The starting design is a 112-residue nanobody that sits against a helix and neighbouring strands of a nuclear transport factor 2 family protein from Nonomuraea typhae.

Target: MTTDNLSIVQQALAALVQTGDVDALAPLLTEDFVHHRPDASATKTEWLDAVRAALKHIDGMQVEVQHVLASGDHVVMHSRRWLPGAEPGIVVVDVWRFDEGRIAEAWEIIEPVSRAAEHLSWWDIR

Starting binder: EVQLVESGGGLVQAGGSLRLSCVASGISVEKYALAWYRQPPGNERDWVATIARNIIMRADSVKGRFTVSRDNAKNTLYLQMNSLEPEDTATYYCWDYYNQIWGQGTLVTVSS

Predicted complex (target, then binder):
């Protein structure tokens, strides 16, 4: 159910934030979990290792969640994130797909605010 | 022992404002992920907002009208509700994700 999947996303976030322990996140993912960036995919083990490595670097990160939307087996989170003193930071869209109450697949799209206008050249065919 | 105690509910006219409190003991509101849920009469419990350290999430239906905050010194979570509508009538609950504990709830009634 849509409400149940949203609760699972929030539980996953809570577990990671409270403990700083990636192992608390693992039971919330399927065994065949895959994480996608536009340029790369990671298996469950690879992704959890990457998150573990990243935790030191995100200490003090500020996150403003603009939207959380749920439809069917998918949840989408739209957020702004920054480190104090390194503004304006990034915009992130996370999409999660669920399978029987666990996160089976995820997509992360990141746009650095300072470079957002660079995509406008994609539209310039002259 | 973890306990969550909500207060601040009451009767308010549409368009009004109300601030709910959730006083925690046995956990730190600064470090623990907490949420507000509400249960309209005769309906399921609906998610309203979550706060986890530096992250605040709110349901689309309350965005712009409800604000979550906390006072770490009083170990208290707040829900500031503005521009209240009759559909906001519900019993409001505080939730601790880690210990999976609900508070007792506080009733909010918004009259037209």
């Amino acid at each position: 159910m849509t409400t149940d999947n949203l609760s699972i996303v929030q539980q996953a976030l809570a577990a990671l934030v409270q403990t700083g322990d990636v192992d608390a996140l693992a039971p919330l993912l399927t065994e065949d979990f895959v994480h996608h960036r536009p340029d790369a995919s990671a298996t469950k083990t690879e992704w959890l290792d990457a998150v573990r490595a990243a935790l030191k670097h995100i200490d003090g990160m500020q996150v403003e969640v603009q939207h959380v939307l749920a439809s069917g087996d998918h949840v989408v989170m739209h957020s702004r994130r920054w480190l104090p003193g390194a503004e304006p930071g990034i915009v992130v869209v996370d999409v999660w797909r669920f399978d029987e109450g666990r996160i089976a697949e995820a997509w992360e799209i990141i746009e650095p605010v300072s470079r957002a206008a660079e995509h406008l050249s994609w539209w310039d065919i002259r | 022992e973890v306990q969550l105690v909500e207060s601040g509910g009451g009767l308010v006219q549409a368009g009004g404002s109300l601030r709910l409190s959730c006083v925690a003991s046995g956990i730190s509101v600064e470090k623990y992920a907490l949420a507000w849920y509400r249960q309209p009469p005769g309906n399921e419990r609906d998610w309203v907002a979550t706060i986890a350290r530096n992250i605040i999430m709110r349901a689309d239906s309350v965005k712009g009208r409800f604000t979550v905050s906390r006072d770490n010194a009083k170990n208290t979570l707040y829900l500031q509700m503005n521009s209240l509508e009759p559909e906001d009538t519900a019993t409001y609950y505080c939730w601790d994700y880690y210990n999976q504990i609900w508070g007792q709830g506080t009733l909010v009634t918004v009259s037209s």

All structures and binding effects here are computed, not measured. Numbering runs sequentially along each chain, without an antibody scheme.

Along the target helix, binder Y32 touches Q18, A33 rests on A14 and makes a backbone hydrogen bond to Q18, W47 meets Q10, R53 bonds to V17's backbone, and Y97 covers Q10, Q11 and A14. Binder I55 and M57 bridge helix and strand, the first contacting target V17 and V63, the second L13 and V65. Each trial modifies the parent, the best design so far.

## Trial 1

Does N54->L + M57->F + Y98->S tighten or loosen the complex?

Prediction: It loosens it.

In the parent, M57 lies against target L13 and V65, while binder N54 and Y98 only graze the surface. The variant cannot be placed reliably, so contacts do not reveal which substitution hurts.

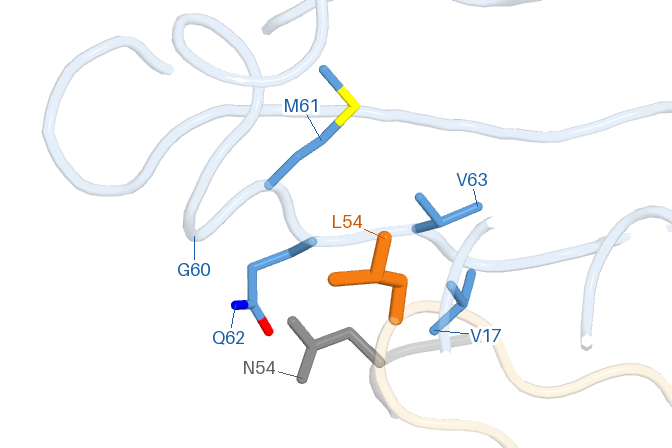
N54->L overlaid on the parent's pose, with the old side chain gray, the new one orange, and target residues including G60, M61 and Q62 blue. Each close-up shows one of several predicted models, with close polar atoms joined by dashes; only those that persist from model to model count as bonds in the text.

## Trial 2

Does A33->E make the binder stick better?

Prediction: No, it makes binding worse.

The parent's CDR1 alanine sits close against target A14. Glutamate yields no dependable pose, perhaps because a long, charged side chain fits poorly there.

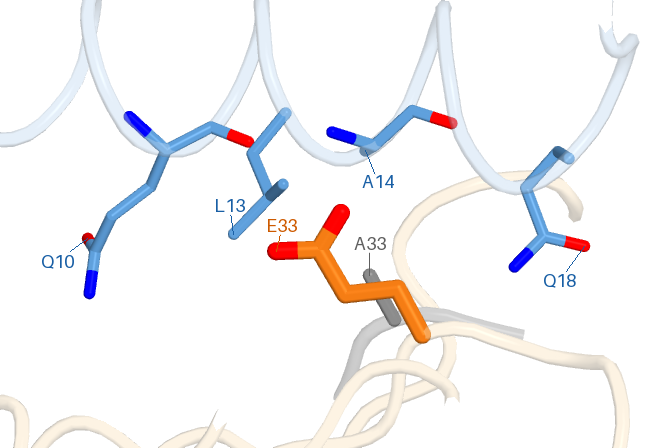
A33->E beside target Q10, L13, A14 and Q18.

## Trial 3

Does A52->V + N54->H + Y98->H weaken or strengthen the binder's grip?

Prediction: It strengthens it, and this variant becomes the parent.

Two glancing CDR2 contacts fill out: binder V52 packs against target V17 and Q18, while binder H54 meets target M61 and Q62 and hydrogen-bonds to M61's backbone. Binder H98 still only brushes target Q18. In the binder framework, D60 gains contact with target L69, and K63 bonds to target Q66's backbone. Fuller CDR2 packing plausibly helps, though no substitution is isolated.

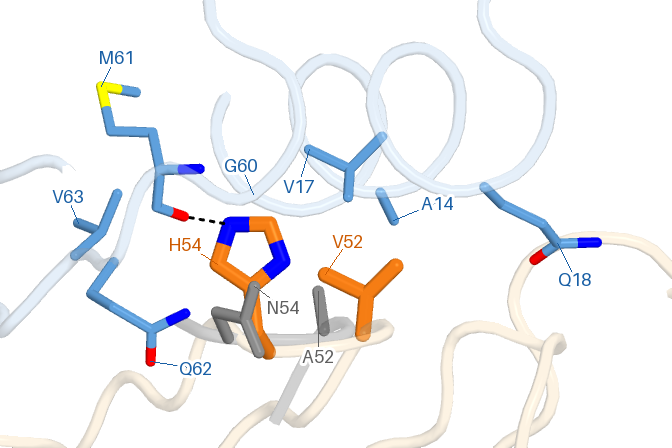
N54->H and A52->V with target V17, Q18, M61 and Q62.

## Trial 4

Is the K31->N + A33->S + Y97->R variant a stronger binder?

Prediction: No, it is much weaker.

Binder K31 is peripheral, but A33 and Y97 both lie on target A14. No reliable pose emerges; added polarity and charge may be unwelcome around that methyl group.

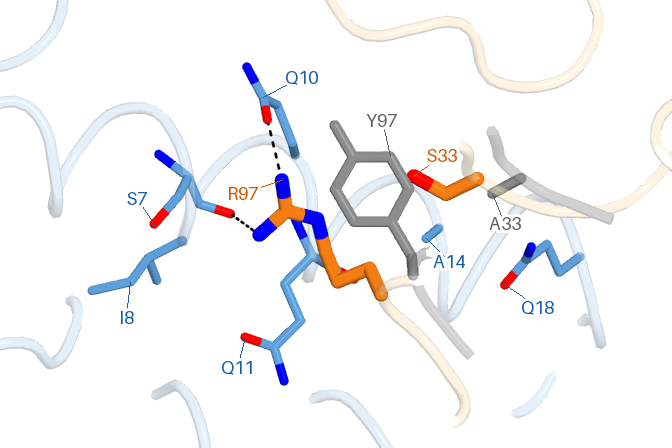
Y97->R and A33->S near target Q10, Q11, A14 and Q18.

## Trial 5

Does Y32->F tighten or loosen the complex?

Prediction: Neither; binding is about the same, and the parent stays.

Either ring rests against target Q18, suggesting that the tyrosine hydroxyl adds little.

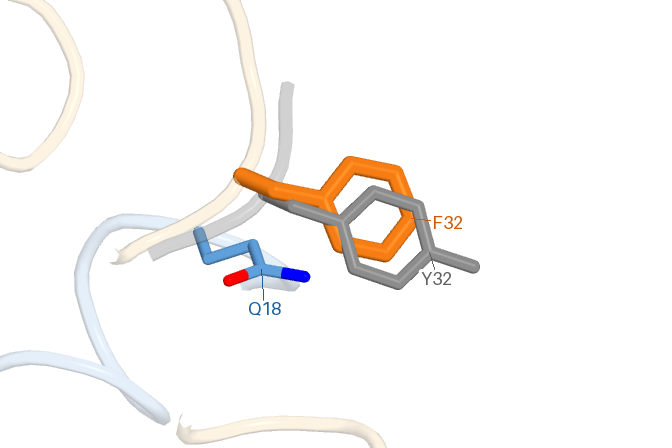
Y32->F next to target Q18.

## Trial 6

Does Y32->D + A33->N help the binder stick?

Prediction: No, binding becomes far worse.

The parent's ring and methyl group touch target Q18 and A14, respectively. Their polar replacements may spoil that fit, but the variant's placement is too uncertain to tell.

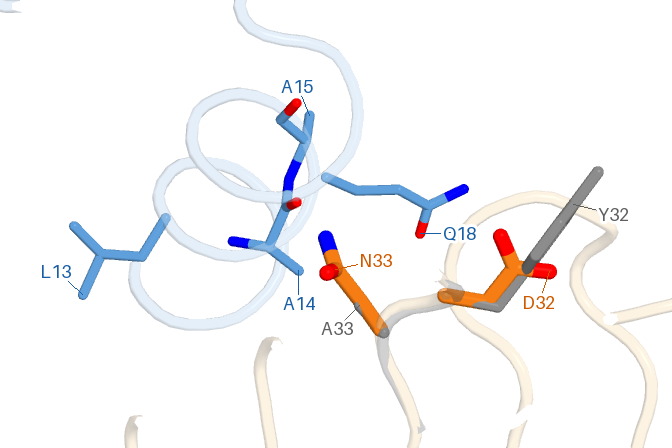
A33->N and Y32->D overlaid on the parent's pose near target A14 and Q18.

## Trial 7

Does I55->P weaken or strengthen the grip?

Prediction: It weakens it greatly.

Isoleucine spans target V17 and V63, whereas proline gives no convincing pose. Its short ring probably cannot fill the same hydrophobic space, and may also distort CDR2.

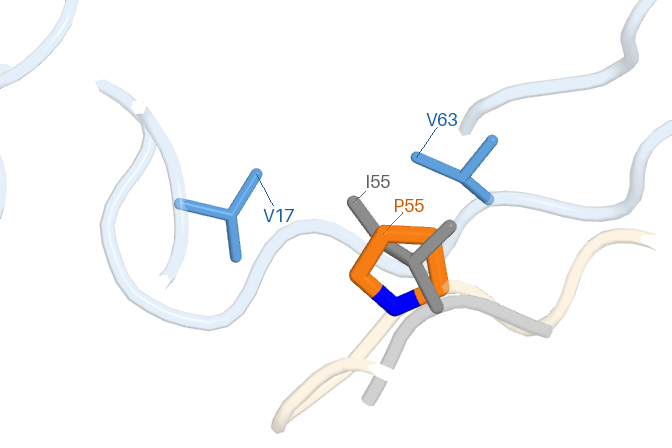
I55->P overlaid on the parent's pose beside target V17 and V63.

## Trial 8

Is the A33->T + V52->E + I55->D variant a stronger binder?

Prediction: No, it is far weaker.

Binder V52 and I55 both touch target V17, so two acids there would likely be costly to bury. Threonine might also crowd target A14. No trustworthy pose is available to distinguish these effects.

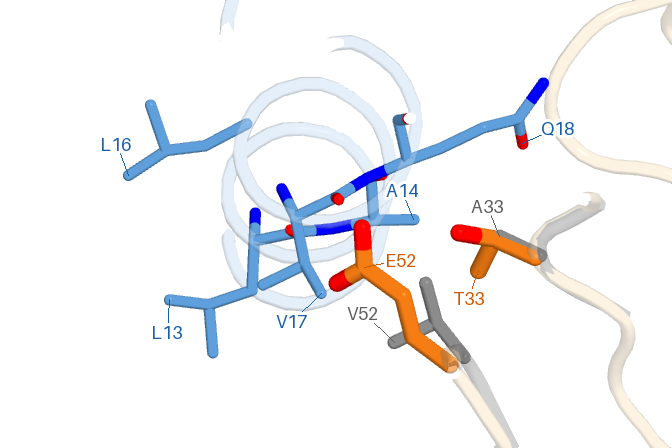
V52->E and A33->T overlaid on the parent's pose near target A14, V17 and Q18.

## Trial 9

Does M57->R + Y97->R + H98->I tighten or loosen the complex?

Prediction: It loosens it sharply.

Binder M57 covers target Q10, L13 and V65, and binder Y97 lies along the helix, which H98 scarcely reaches. The variant finds no settled position, possibly because arginines suit these packing sites poorly.

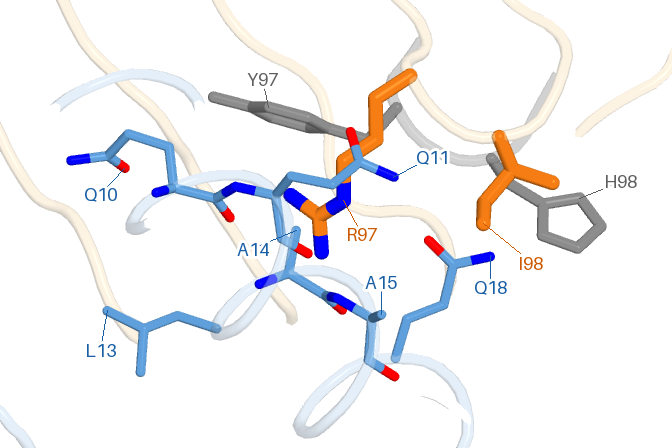
Y97->R and H98->I overlaid on the parent's pose by target Q10, Q11, A14 and Q18.

## Trial 10

Does I55->Y make the binder stick better?

Prediction: No, it makes binding much worse.

No clear pose replaces isoleucine's fit against target V17 and V63. Together with proline's result, this suggests that the site selects for shape as well as hydrophobicity.

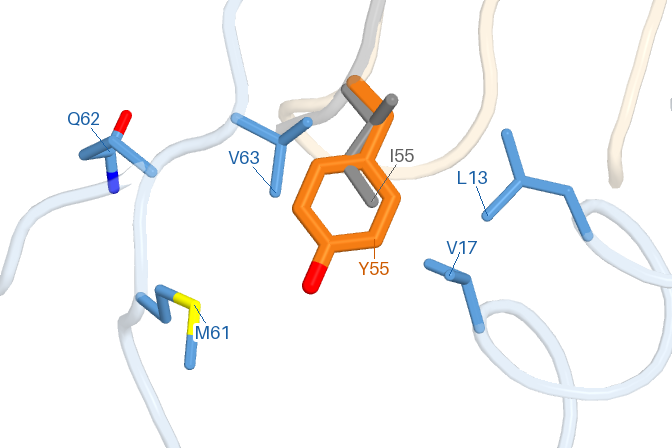
I55->Y among target L13, V17, M61 and V63.

## Trial 11

Does V52->I weaken or strengthen the grip?

Prediction: Neither; the grip is essentially unchanged, so V52 stays.

Isoleucine keeps target V17 and trades Q18 for L13 and A14, while binder Y97 gains a hydrogen bond to target Q10. Either branched hydrophobic residue appears adequate.

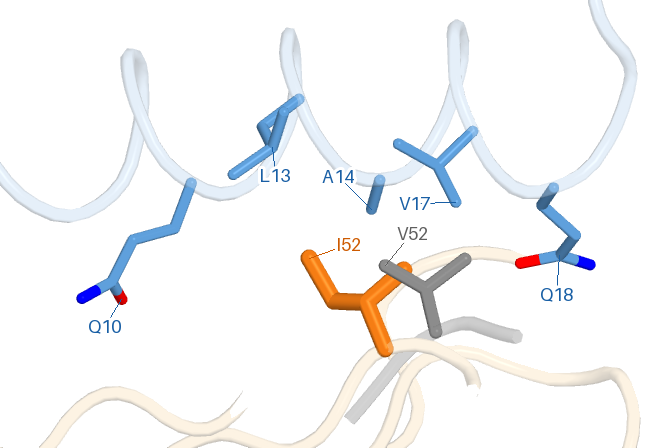
V52->I with target L13, A14, V17 and Q18.

## Trial 12

Is the H54->F + I55->D variant a stronger binder?

Prediction: No, it is much weaker.

Phenylalanine's ring cannot hydrogen-bond to target M61's backbone as histidine can, and aspartate brings charge toward target V17 and V63. Either could explain the lack of a reliable pose.

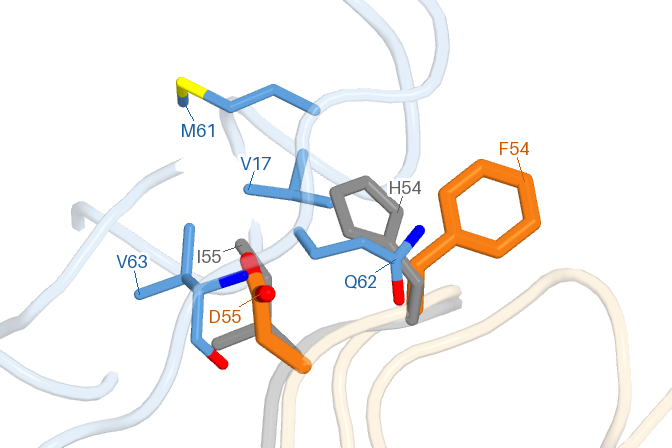
H54->F and I55->D overlaid on the parent's pose near target V17, M61, Q62 and V63.

## Trial 13

Does A33->G + T50->V + R53->E tighten or loosen the complex?

Prediction: It loosens it greatly.

Glycine removes the methyl touching target A14. The parent's T50 hydrogen-bonds to target Q10, and its R53 to the backbone of target V17 and Q18. Losing these interactions together may be costly, though the new contacts are uncertain.

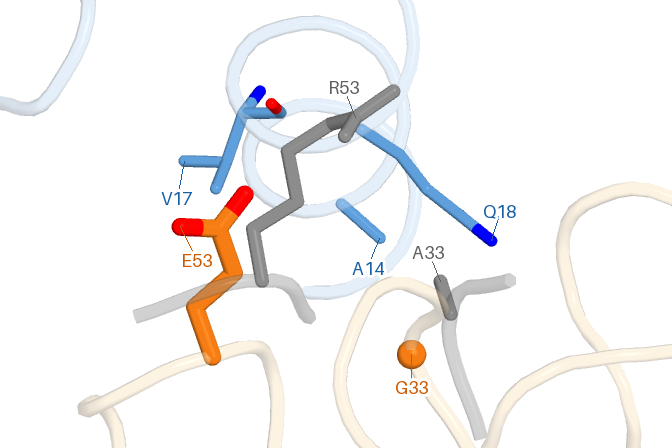
R53->E and A33->G beside target A14, V17 and Q18.

## Trial 14

Does M57->N + Y97->D help the binder stick?

Prediction: No, binding is far worse.

Shorter, polar side chains probably cannot replace methionine's packing against target L13 and V65 or tyrosine's against Q10, Q11 and A14. No dependable pose results.

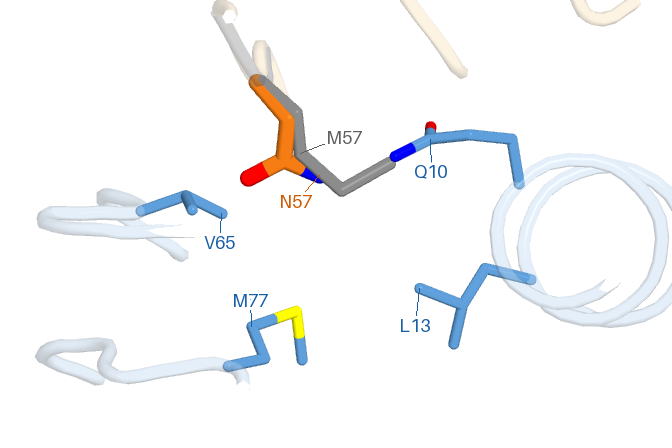
M57->N near target Q10, L13, V65 and M77.

## Trial 15

Does T50->F weaken or strengthen the grip?

Prediction: It strengthens it greatly, and F50 is carried forward.

Threonine's hydrogen bond to target Q10 gives way to ring packing against Q10 and L13. Binder H54 gains contact with target V63 and a bond to its backbone, while binder M57 trades target Q10 for V68. Hydrogen bonds from binder Y37 to target S7 and binder R53 to target Q18's backbone disappear. The added packing apparently outweighs these losses.

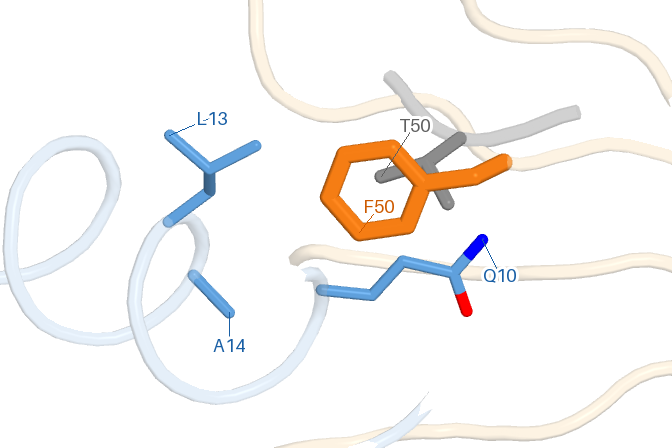
T50->F with target Q10, L13 and A14.

## Trial 16

Is the R53->D + Y97->F variant a stronger binder?

Prediction: Yes, it is stronger, and both substitutions are kept.

Aspartate only skims target V17, where arginine packs. Phenylalanine touches target Q10 and Q11, losing tyrosine's Q10 hydrogen bond and A14 contact. Binder V52 and I55 now reach target L13 as binder F50 leaves it, and binder K63 bonds to target H67. Binder Y32 and V52 release target Q18. The gain may come from this resettling; neither substitution can be credited alone.

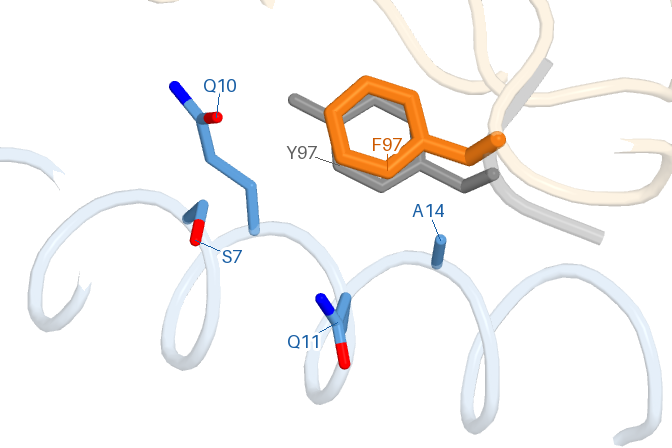
Y97->F beside target S7, Q10, Q11 and A14.

## What this target wants

The best design carries T50->F + A52->V + R53->D + N54->H + Y97->F + Y98->H. It has a confidently modelled interface and is predicted to bind far better than the start.

Final binder: EVQLVESGGGLVQAGGSLRLSCVASGISVEKYALAWYRQPPGNERDWVAFIVDHIIMRADSVKGRFTVSRDNAKNTLYLQMNSLEPEDTATYYCWDFHNQIWGQGTLVTVSS

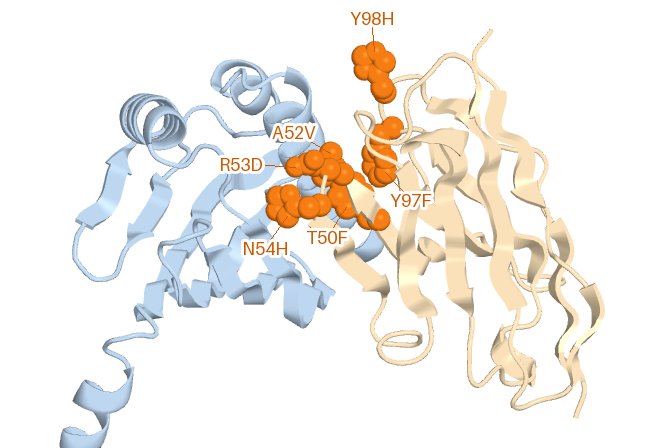
The final complex, with the target pale blue, the binder pale orange and side chains that differ from the start as orange spheres.

The predictions favor hydrophobic coverage of the target's helix and adjoining strand. The clearest single-substitution evidence supports phenylalanine at binder position 50, against target Q10, and isoleucine at 55, against target L13 and V63. Valine or isoleucine suits binder position 52, and alanine suits 33, opposite target A14.

Combined substitutions more tentatively support methionine at binder position 57, an aromatic ring at 97, and a histidine at 54 that bonds to the target backbone. Binder framework residues W47 and K63 extend the interface but are never varied.

The predictions disfavor proline or tyrosine at binder position 55, glutamate at 33, and the tested combinations that otherwise replace A33 or put charge at 52, 55, 57 or 97.